# Fitting a minibinder to the loops of a thylakoid lumen protein

A hydrophobic isoleucine, with an arginine as its neighbour, marks a patch of loops on the chloroplastic thylakoid lumenal 15 kDa protein 1 of Arabidopsis thaliana. This patch was the target of a 90-residue minibinder. Nothing was measured: all structures and effects on binding were computed predictions.

Target sequence: FKGGGPYGQGVTRGQDLSGKDFSGQTLIRQDFKTSILRQANFKGAKLLGASFFDADLTGADLSEADLRGADFSLANVTKVNLTNANLEGATVTGNTSFKGSNITGADFTDVPLRDDQRVYLCKVADGVNATTGNATRDTLLCN

Starting binder: MYKELMKEFEKLMKEFKTKDDKDFLKELEKLKELVKKLPPKEKKMLFYFFDLIKETKEEIKKMSKKEKEEIVKFYMEVFEDMLEYYGLKQ

Folding the sequences together gives this model.
Amino acid sequence: FKGGGPYGQGVTRGQDLSGKDFSGQTLIRQDFKTSILRQANFKGAKLLGASFFDADLTGADLSEADLRGADFSLANVTKVNLTNANLEGATVTGNTSFKGSNITGADFTDVPLRDDQRVYLCKVADGVNATTGNATRDTLLCN
Amino acid sequence: MYKELMKEFEKLMKEFKTKDDKDFLKELEKLKELVKKLPPKEKKMLFYFFDLIKETKEEIKKMSKKEKEEIVKFYMEVFEDMLEYYGLKQ
């Protein structure tokens, strides 16, 4: 399962992968569309361009993950650990909710946000991303 | 267009496996220049991919020849898939 991707890496959309350990794996453009990923462990994973479209990530650990360009549209991102994750350029359309998630040190550079999403995230934003050096509040354009 | 990009990426992957960074960085800049005219979203995603490859080059220097070839094969597949997704294949 290590080094996932479009060739031979075996994860299909629509799977129940709750609690599965993907930590530190390279999962570039991995297709997790509509998957159930409750409490899945993605700590430090390389998820560049991965799709979590309409996925359930409730309680997952995405801390320190590289999520540049990932698609969270319609995803349930509640109670997720996003500490120090790099979300630069990620997509969060479809009213993606981050309620209960820890975004300390997360980097939201170039993430298009609706006003209500930004207001919520700015209420809970704290910290500086250890890899990018950007303060979470700055990346969200908080006042 | 597609064939030129794949050819230059193959050159990048050849240099990715070497210990020297000079020719690798030269090929990386050539690839970045070739993709500059793509729409902003596609261009940005490819730049993220190229930067990830650059970031991992130091890590692979201690890997076996077989492991390096597997990583190269994987990156070649990812790149081809991205170009196909963007409608650049043919």
């Amino acid at each position: 399962f290590k080094g996932g991707g479009p060739y031979g890496q075996g994860v299909t959309r629509g799977q129940d992968l709750s609690g599965k350990d993907f930590s530190g794996q390279t999962l570039i453009r991995q297709d997790f569309k509509t998957s159930i990923l409750r409490q899945a462990n993605f700590k430090g994973a390389k998820l560049l361009g991965a799709s979590f479209f309409d996925a359930d990530l409730t309680g997952a650990d995405l801390s320190e993950a590289d999520l540049r360009g990932a698609d969270f549209s319609l995803a349930n991102v509640t109670k997720v650990n996003l500490t120090n994750a790099n979300l630069e350029g990620a997509t969060v359309t479809g009213n993606t909710s981050f309620k209960g998630s820890n975004i300390t040190g997360a980097d939201f550079t170039d993430v298009p946000l609706r006003d209500d999403q930004r207001v919520y995230l700015c209420k809970v934003a704290d910290g500086v991303n250890a890899t990018t050096g950007n303060a979470t509040r700055d990346t969200l354009l908080c006042n | 267009m597609y064939k030129e990009l794949m050819k230059e990426f193959e050159k990048l992957m050849k240099e990715f496996k070497t210990k020297d960074d000079k020719d690798f960085l030269k090929e990386l800049e050539k690839l970045k220049e070739l993709v500059k005219k793509l729409p902003p979203k596609e261009k940005k995603m490819l730049f993220y991919f190229f930067d990830l490859i650059k970031e991992t080059k130091e890590e692979i220097k201690k890997m076996s020849k077989k492991e390096k070839e597997e990583i190269v094969k994987f990156y070649m597949e990812v790149f081809e898939d991205m170009l196909e997704y963007y409608g650049l294949k043919q």

Binder helix 3 lay across target I28 and L48 and formed salt bridges with target K46, R68 and D110. Helix 4 reached target G5, T26, I28 and R29. Each candidate was made from the parent, the best design up to that point.

## The surface around target I28

The first candidate was L52S/F74K/M82Q/Y85E. Binder L52 had rested on target I28 and K46, and F74 on target G5, T26 and I28, while M82 and Y85 grazed target R29. The set was predicted to be neutral and was not kept. Binder K74 moved to target Y7, and Q82 and E85 engaged target R29, the latter through a salt bridge. These gains may have offset the packing lost at target I28.

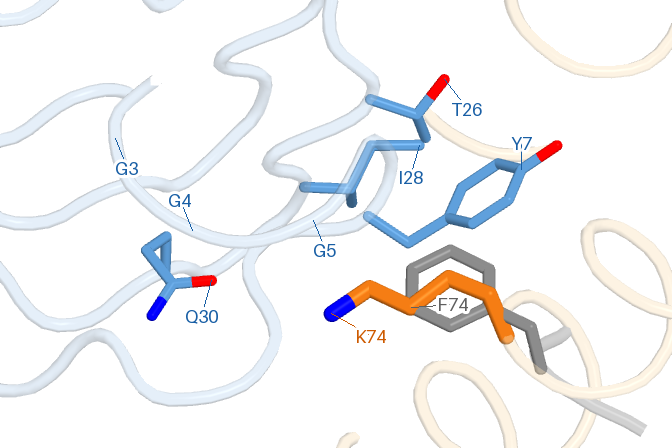
F74K near target Y7, T26 and I28, with the old side chain gray, the new one orange and target residues blue. These views use one predicted model apiece and draw its polar contacts as dashes; a bond that most other predictions lack is treated as absent in the text.

E55W/F74T replaced the same phenylalanine and a glutamate that paired with target R68 near the like-charged D66. The predicted effect was again neutral, so the parent stayed. Binder W55 made little contact, but T74 hydrogen-bonded to the backbone of target G4 and D51 took over the bridge to target R68, perhaps in compensation.

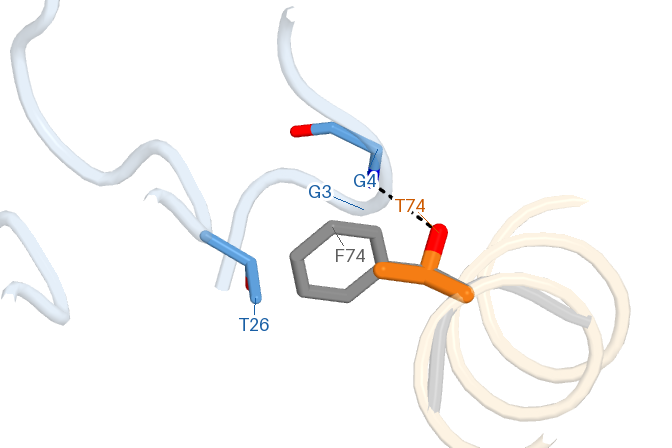
F74T beside target G3, G4 and T26, with the old binder overlaid on the new pose.

M45Q/F74K put polar groups where the binder had covered target L48 and I28. It was predicted to be strongly deleterious. No reliable pose emerged, so contacts could not explain the result, though losing hydrophobic packing on both helices was a plausible cause.

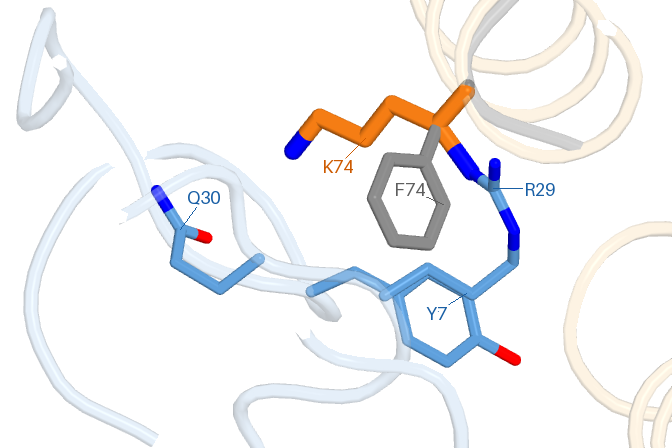
F74K beside target Y7, R29 and Q30, with the old binder overlaid on the new pose.

In M63K/D81E, the loop methionine had lacked a stable partner, whereas the aspartate had paired with target R29. This candidate was predicted to be deleterious. Binder E81 hydrogen-bonded to target Y7 instead, suggesting that a longer side chain can miss a salt bridge despite keeping its charge.

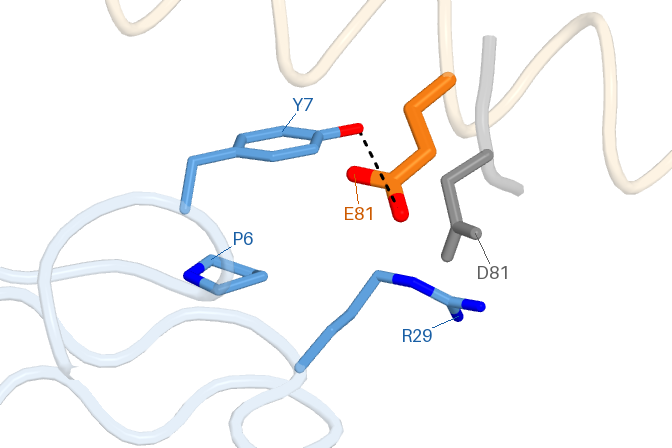
D81E with target P6, Y7 and R29.

Y48W/F74H changed two binder rings, one lying on target L48, R68 and E88, the other on target G5, T26 and I28. The pair was predicted to be severely deleterious. The binder could not be placed with confidence, and neither substitution could be blamed alone.

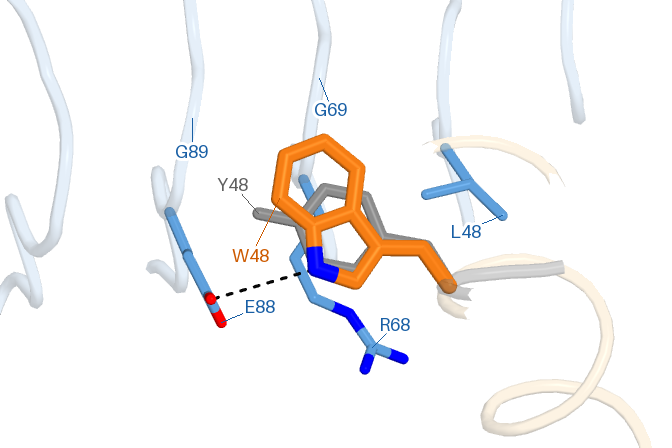
Y48W with target L48, R68 and E88.

F74Y/Y85D added a hydroxyl to the ring over target I28 and replaced the tyrosine that brushed target R29. Predicted to be strongly beneficial, it became the parent. Binder Y74 lay against target F1, T26 and I28 and hydrogen-bonded to the I28 backbone, while D85 formed a salt bridge with target R29. Loops often leave backbone groups free to pair, so both new polar contacts may have helped.

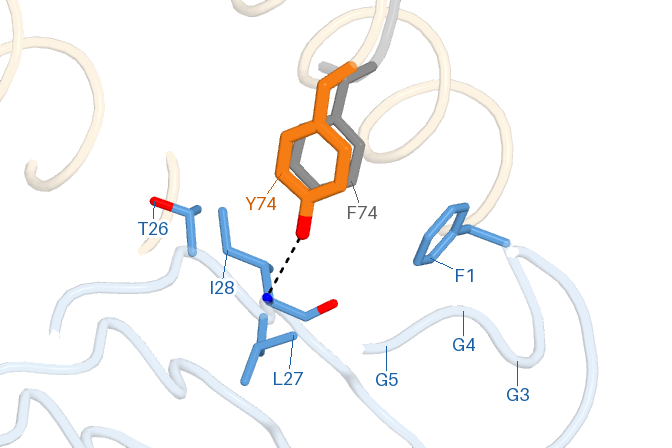
F74Y among target F1, T26, L27 and I28.

## The target arginines and their neighbours

D20N/E55Q removed two binder charges, one in a loop without target contacts and one between target D66 and R68. The change was predicted to be neutral and was set aside. Binder Q55 only skimmed target R68, but D51 bridged to it, apparently making the glutamate dispensable.

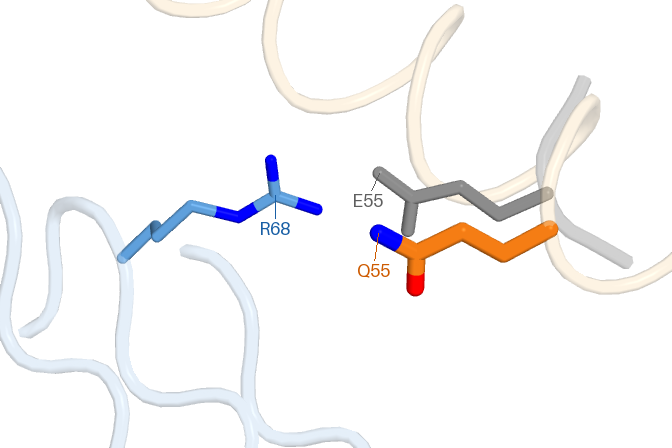
E55Q beside target R68.

D81Q/M82Q altered two partners of target R29, one ionic and one hydrophobic. A deleterious effect was predicted. Binder Q82 still leaned on the arginine, but Q81 had no lasting contact, which pointed to the lost salt bridge as the likely cost.

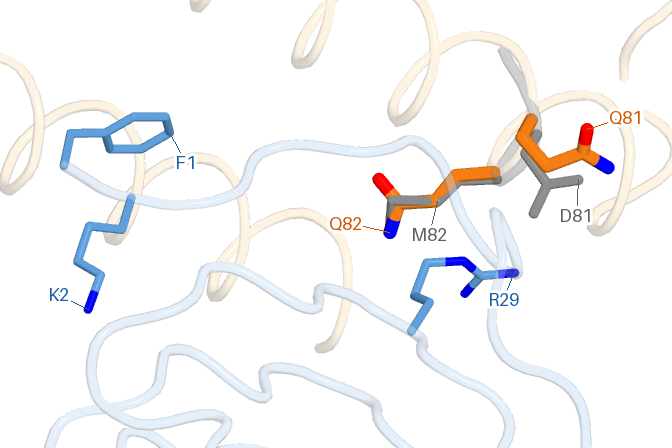
D81Q/M82Q with target F1, K2 and R29.

M45I/Y48T placed β-branched residues in helix 3, where M45 had lightly touched target G49 and G69, and Y48 had covered target L48, R68, G69 and E88. It was predicted to be strongly deleterious. Binder T48 reached only target L48 and R68, and L52 slipped off target I28 and K46. Reduced coverage and poorer helix formation could both have contributed.

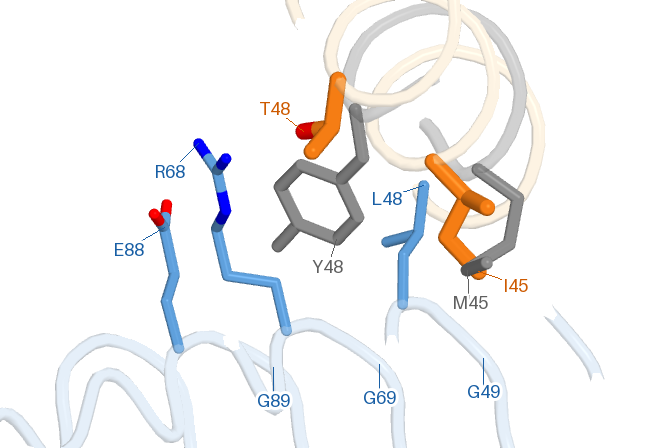
M45I/Y48T near target L48, G49, R68 and E88.

F49M/Y74I removed two rings from target I28; the first also met target L48, and the second supplied the backbone hydrogen bond. The pair was predicted to be deleterious. Binder M49 scarcely reached target L48 and I74 settled on target G3 and T26, so uncovering target I28 probably mattered.

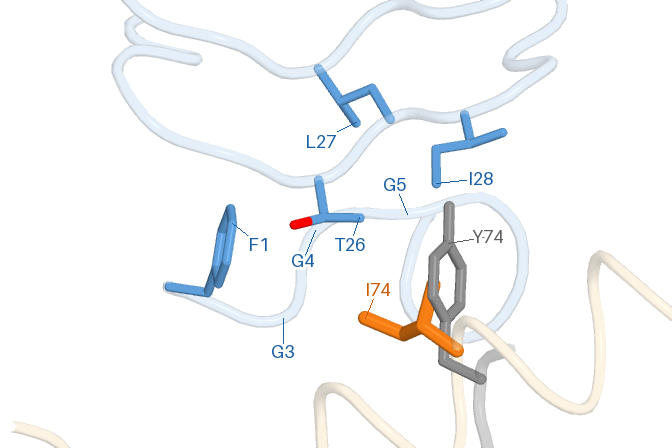
Y74I near target G3, T26 and I28.

M45T/D85E shortened the residue near target G49 and G69 and lengthened an acid paired with target R29. The predicted effect was strongly deleterious. Binder E85 kept its bridge, whereas T45 lost contact and Y74 left target F1 and T26. Suspicion fell on losing the methionine, although its light contacts hardly explained so large a change.

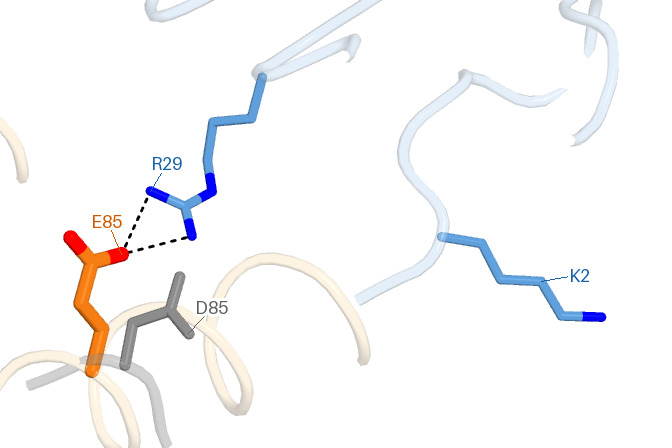
D85E with target K2 and R29.

E55Y/Y74S replaced the acid near target D66 and R68 and the tyrosine bonded to the target I28 backbone. This was predicted to be neutral, leaving the parent in place. Binder S74 made only faint contacts, but Y55 hydrogen-bonded to target D66. Turning a repulsion into a bond may have balanced the missing ring.

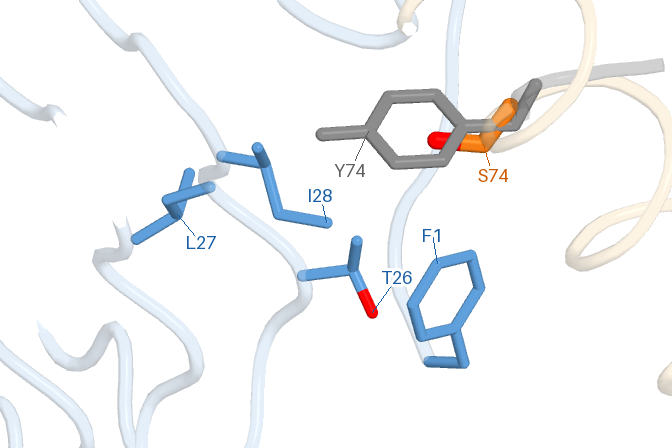
Y74S near target F1, T26 and I28.

K11E/M82L changed a helix 1 lysine outside the interface and the methionine against target R29. It was predicted to be deleterious. Binder L82 still met the arginine, while L52 lost target L48 and Y75 lost target I28. Other contacts formed, however, and no clear cause stood out.

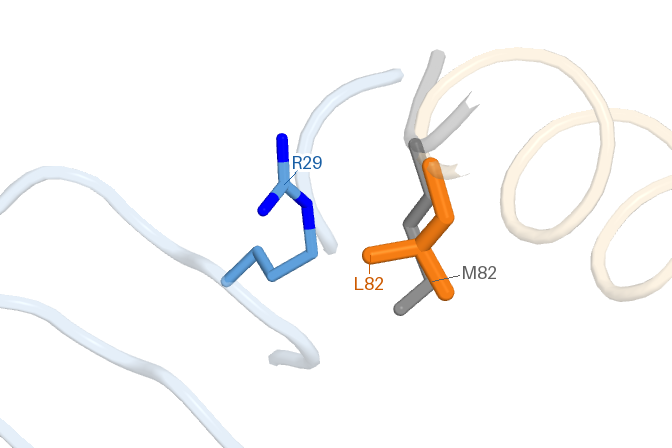
M82L beside target R29.

## From target L48 to the N-terminal loop

In K17V/Y48W/E55Q/I71P, binder K17 and I71 had lacked stable partners, Y48 had covered target L48, R68, G69 and E88, and E55 had sat between target D66 and R68. The combination was predicted to be beneficial and was carried forward whole. Binder W48 covered the same residues, P71 met target F1, and D51 bridged to target R68. A broader ring, new packing or relief of repulsion could each have helped. Tryptophan, seen earlier with F74H, was evidently acceptable in this setting.

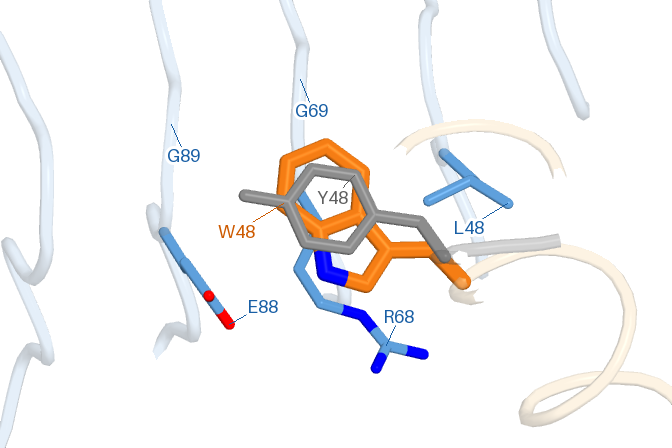
Y48W against target L48, R68, G69 and E88.

L52M/E70W changed the leucine on target I28, K46 and L48 and a glutamate on target F1. A strongly deleterious effect was predicted. Both replacements kept those partners, and binder W70 added a hydrogen bond to the target G3 backbone, so the contacts did not account for the result.

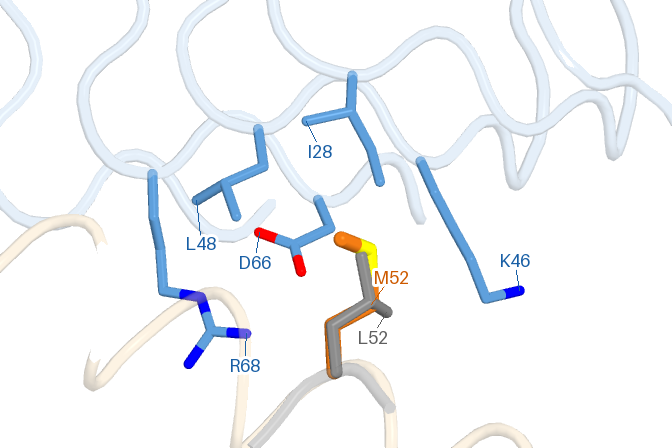
L52M among target I28, K46 and L48.

L52V/Y75F shortened that leucine and took the hydroxyl from a tyrosine lying on target F1 and I28. This candidate was predicted to be beneficial and replaced the parent. Binder V52 retained only target K46, and F75 made just glancing contacts. Smaller side chains may have eased the fit, but the thinner contacts offered no direct explanation.

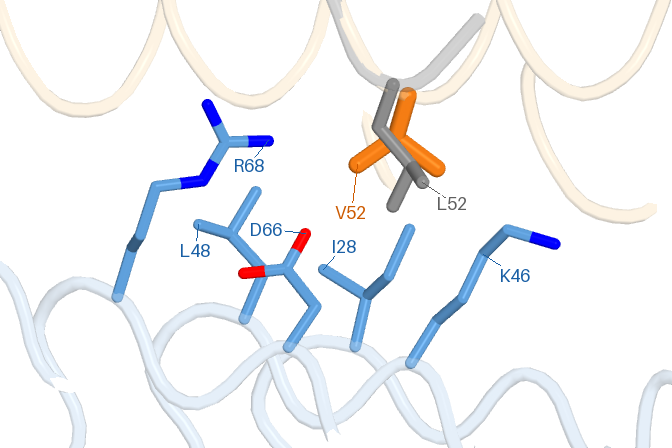
L52V among target I28, K46 and L48.

W48Y/Y74L altered the ring on target L48, R68 and E88 and the tyrosine by then bonded to the backbone of target T26 and I28. It was predicted to be deleterious. Binder Y48 kept its packing and gained a hydrogen bond to target E88. L74 nestled against target F1, G5, P6 and T26 without the backbone bonds, whose loss was the likelier cost.

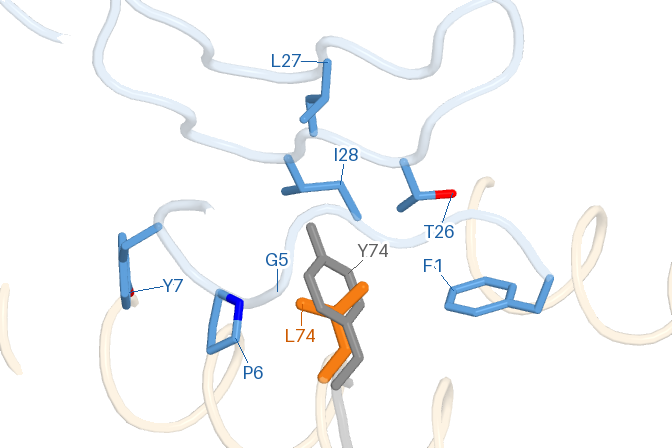
Y74L near target F1, G5, T26 and I28.

## What the target surface favored

The best design carried K17V/Y48W/L52V/E55Q/I71P/F74Y/Y75F/Y85D. Together these substitutions were predicted to be strongly beneficial relative to the start, and the interface was modelled with confidence.

Final binder: MYKELMKEFEKLMKEFVTKDDKDFLKELEKLKELVKKLPPKEKKMLFWFFDVIKQTKEEIKKMSKKEKEEPVKYFMEVFEDMLEDYGLKQ

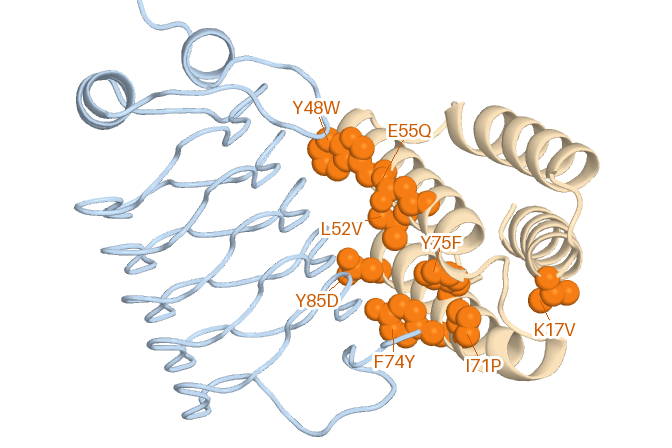
The final complex, with the target pale blue, the binder pale orange and side chains changed from the start as orange spheres.

Because substitutions always came in groups, preferences at single positions remained inferences. On binder helix 3, the predictions favored M45 and a large aromatic residue at 48 over target L48, F49 against target I28, and a compact valine at 52. Binder K44, D51 and E59 framed this patch with salt bridges to target D110, R68 and K46, respectively, while position 55 needed no charge.

On helix 4, the predictions favored Y74, which combined packing with hydrogen bonds to the target backbone, and D81, M82 and D85 around target R29. They generally disfavored replacing binder M45, shrinking the ring at 48, putting an aliphatic residue at 74, lengthening or neutralizing D81, and combining methionine at 52 with tryptophan at 70.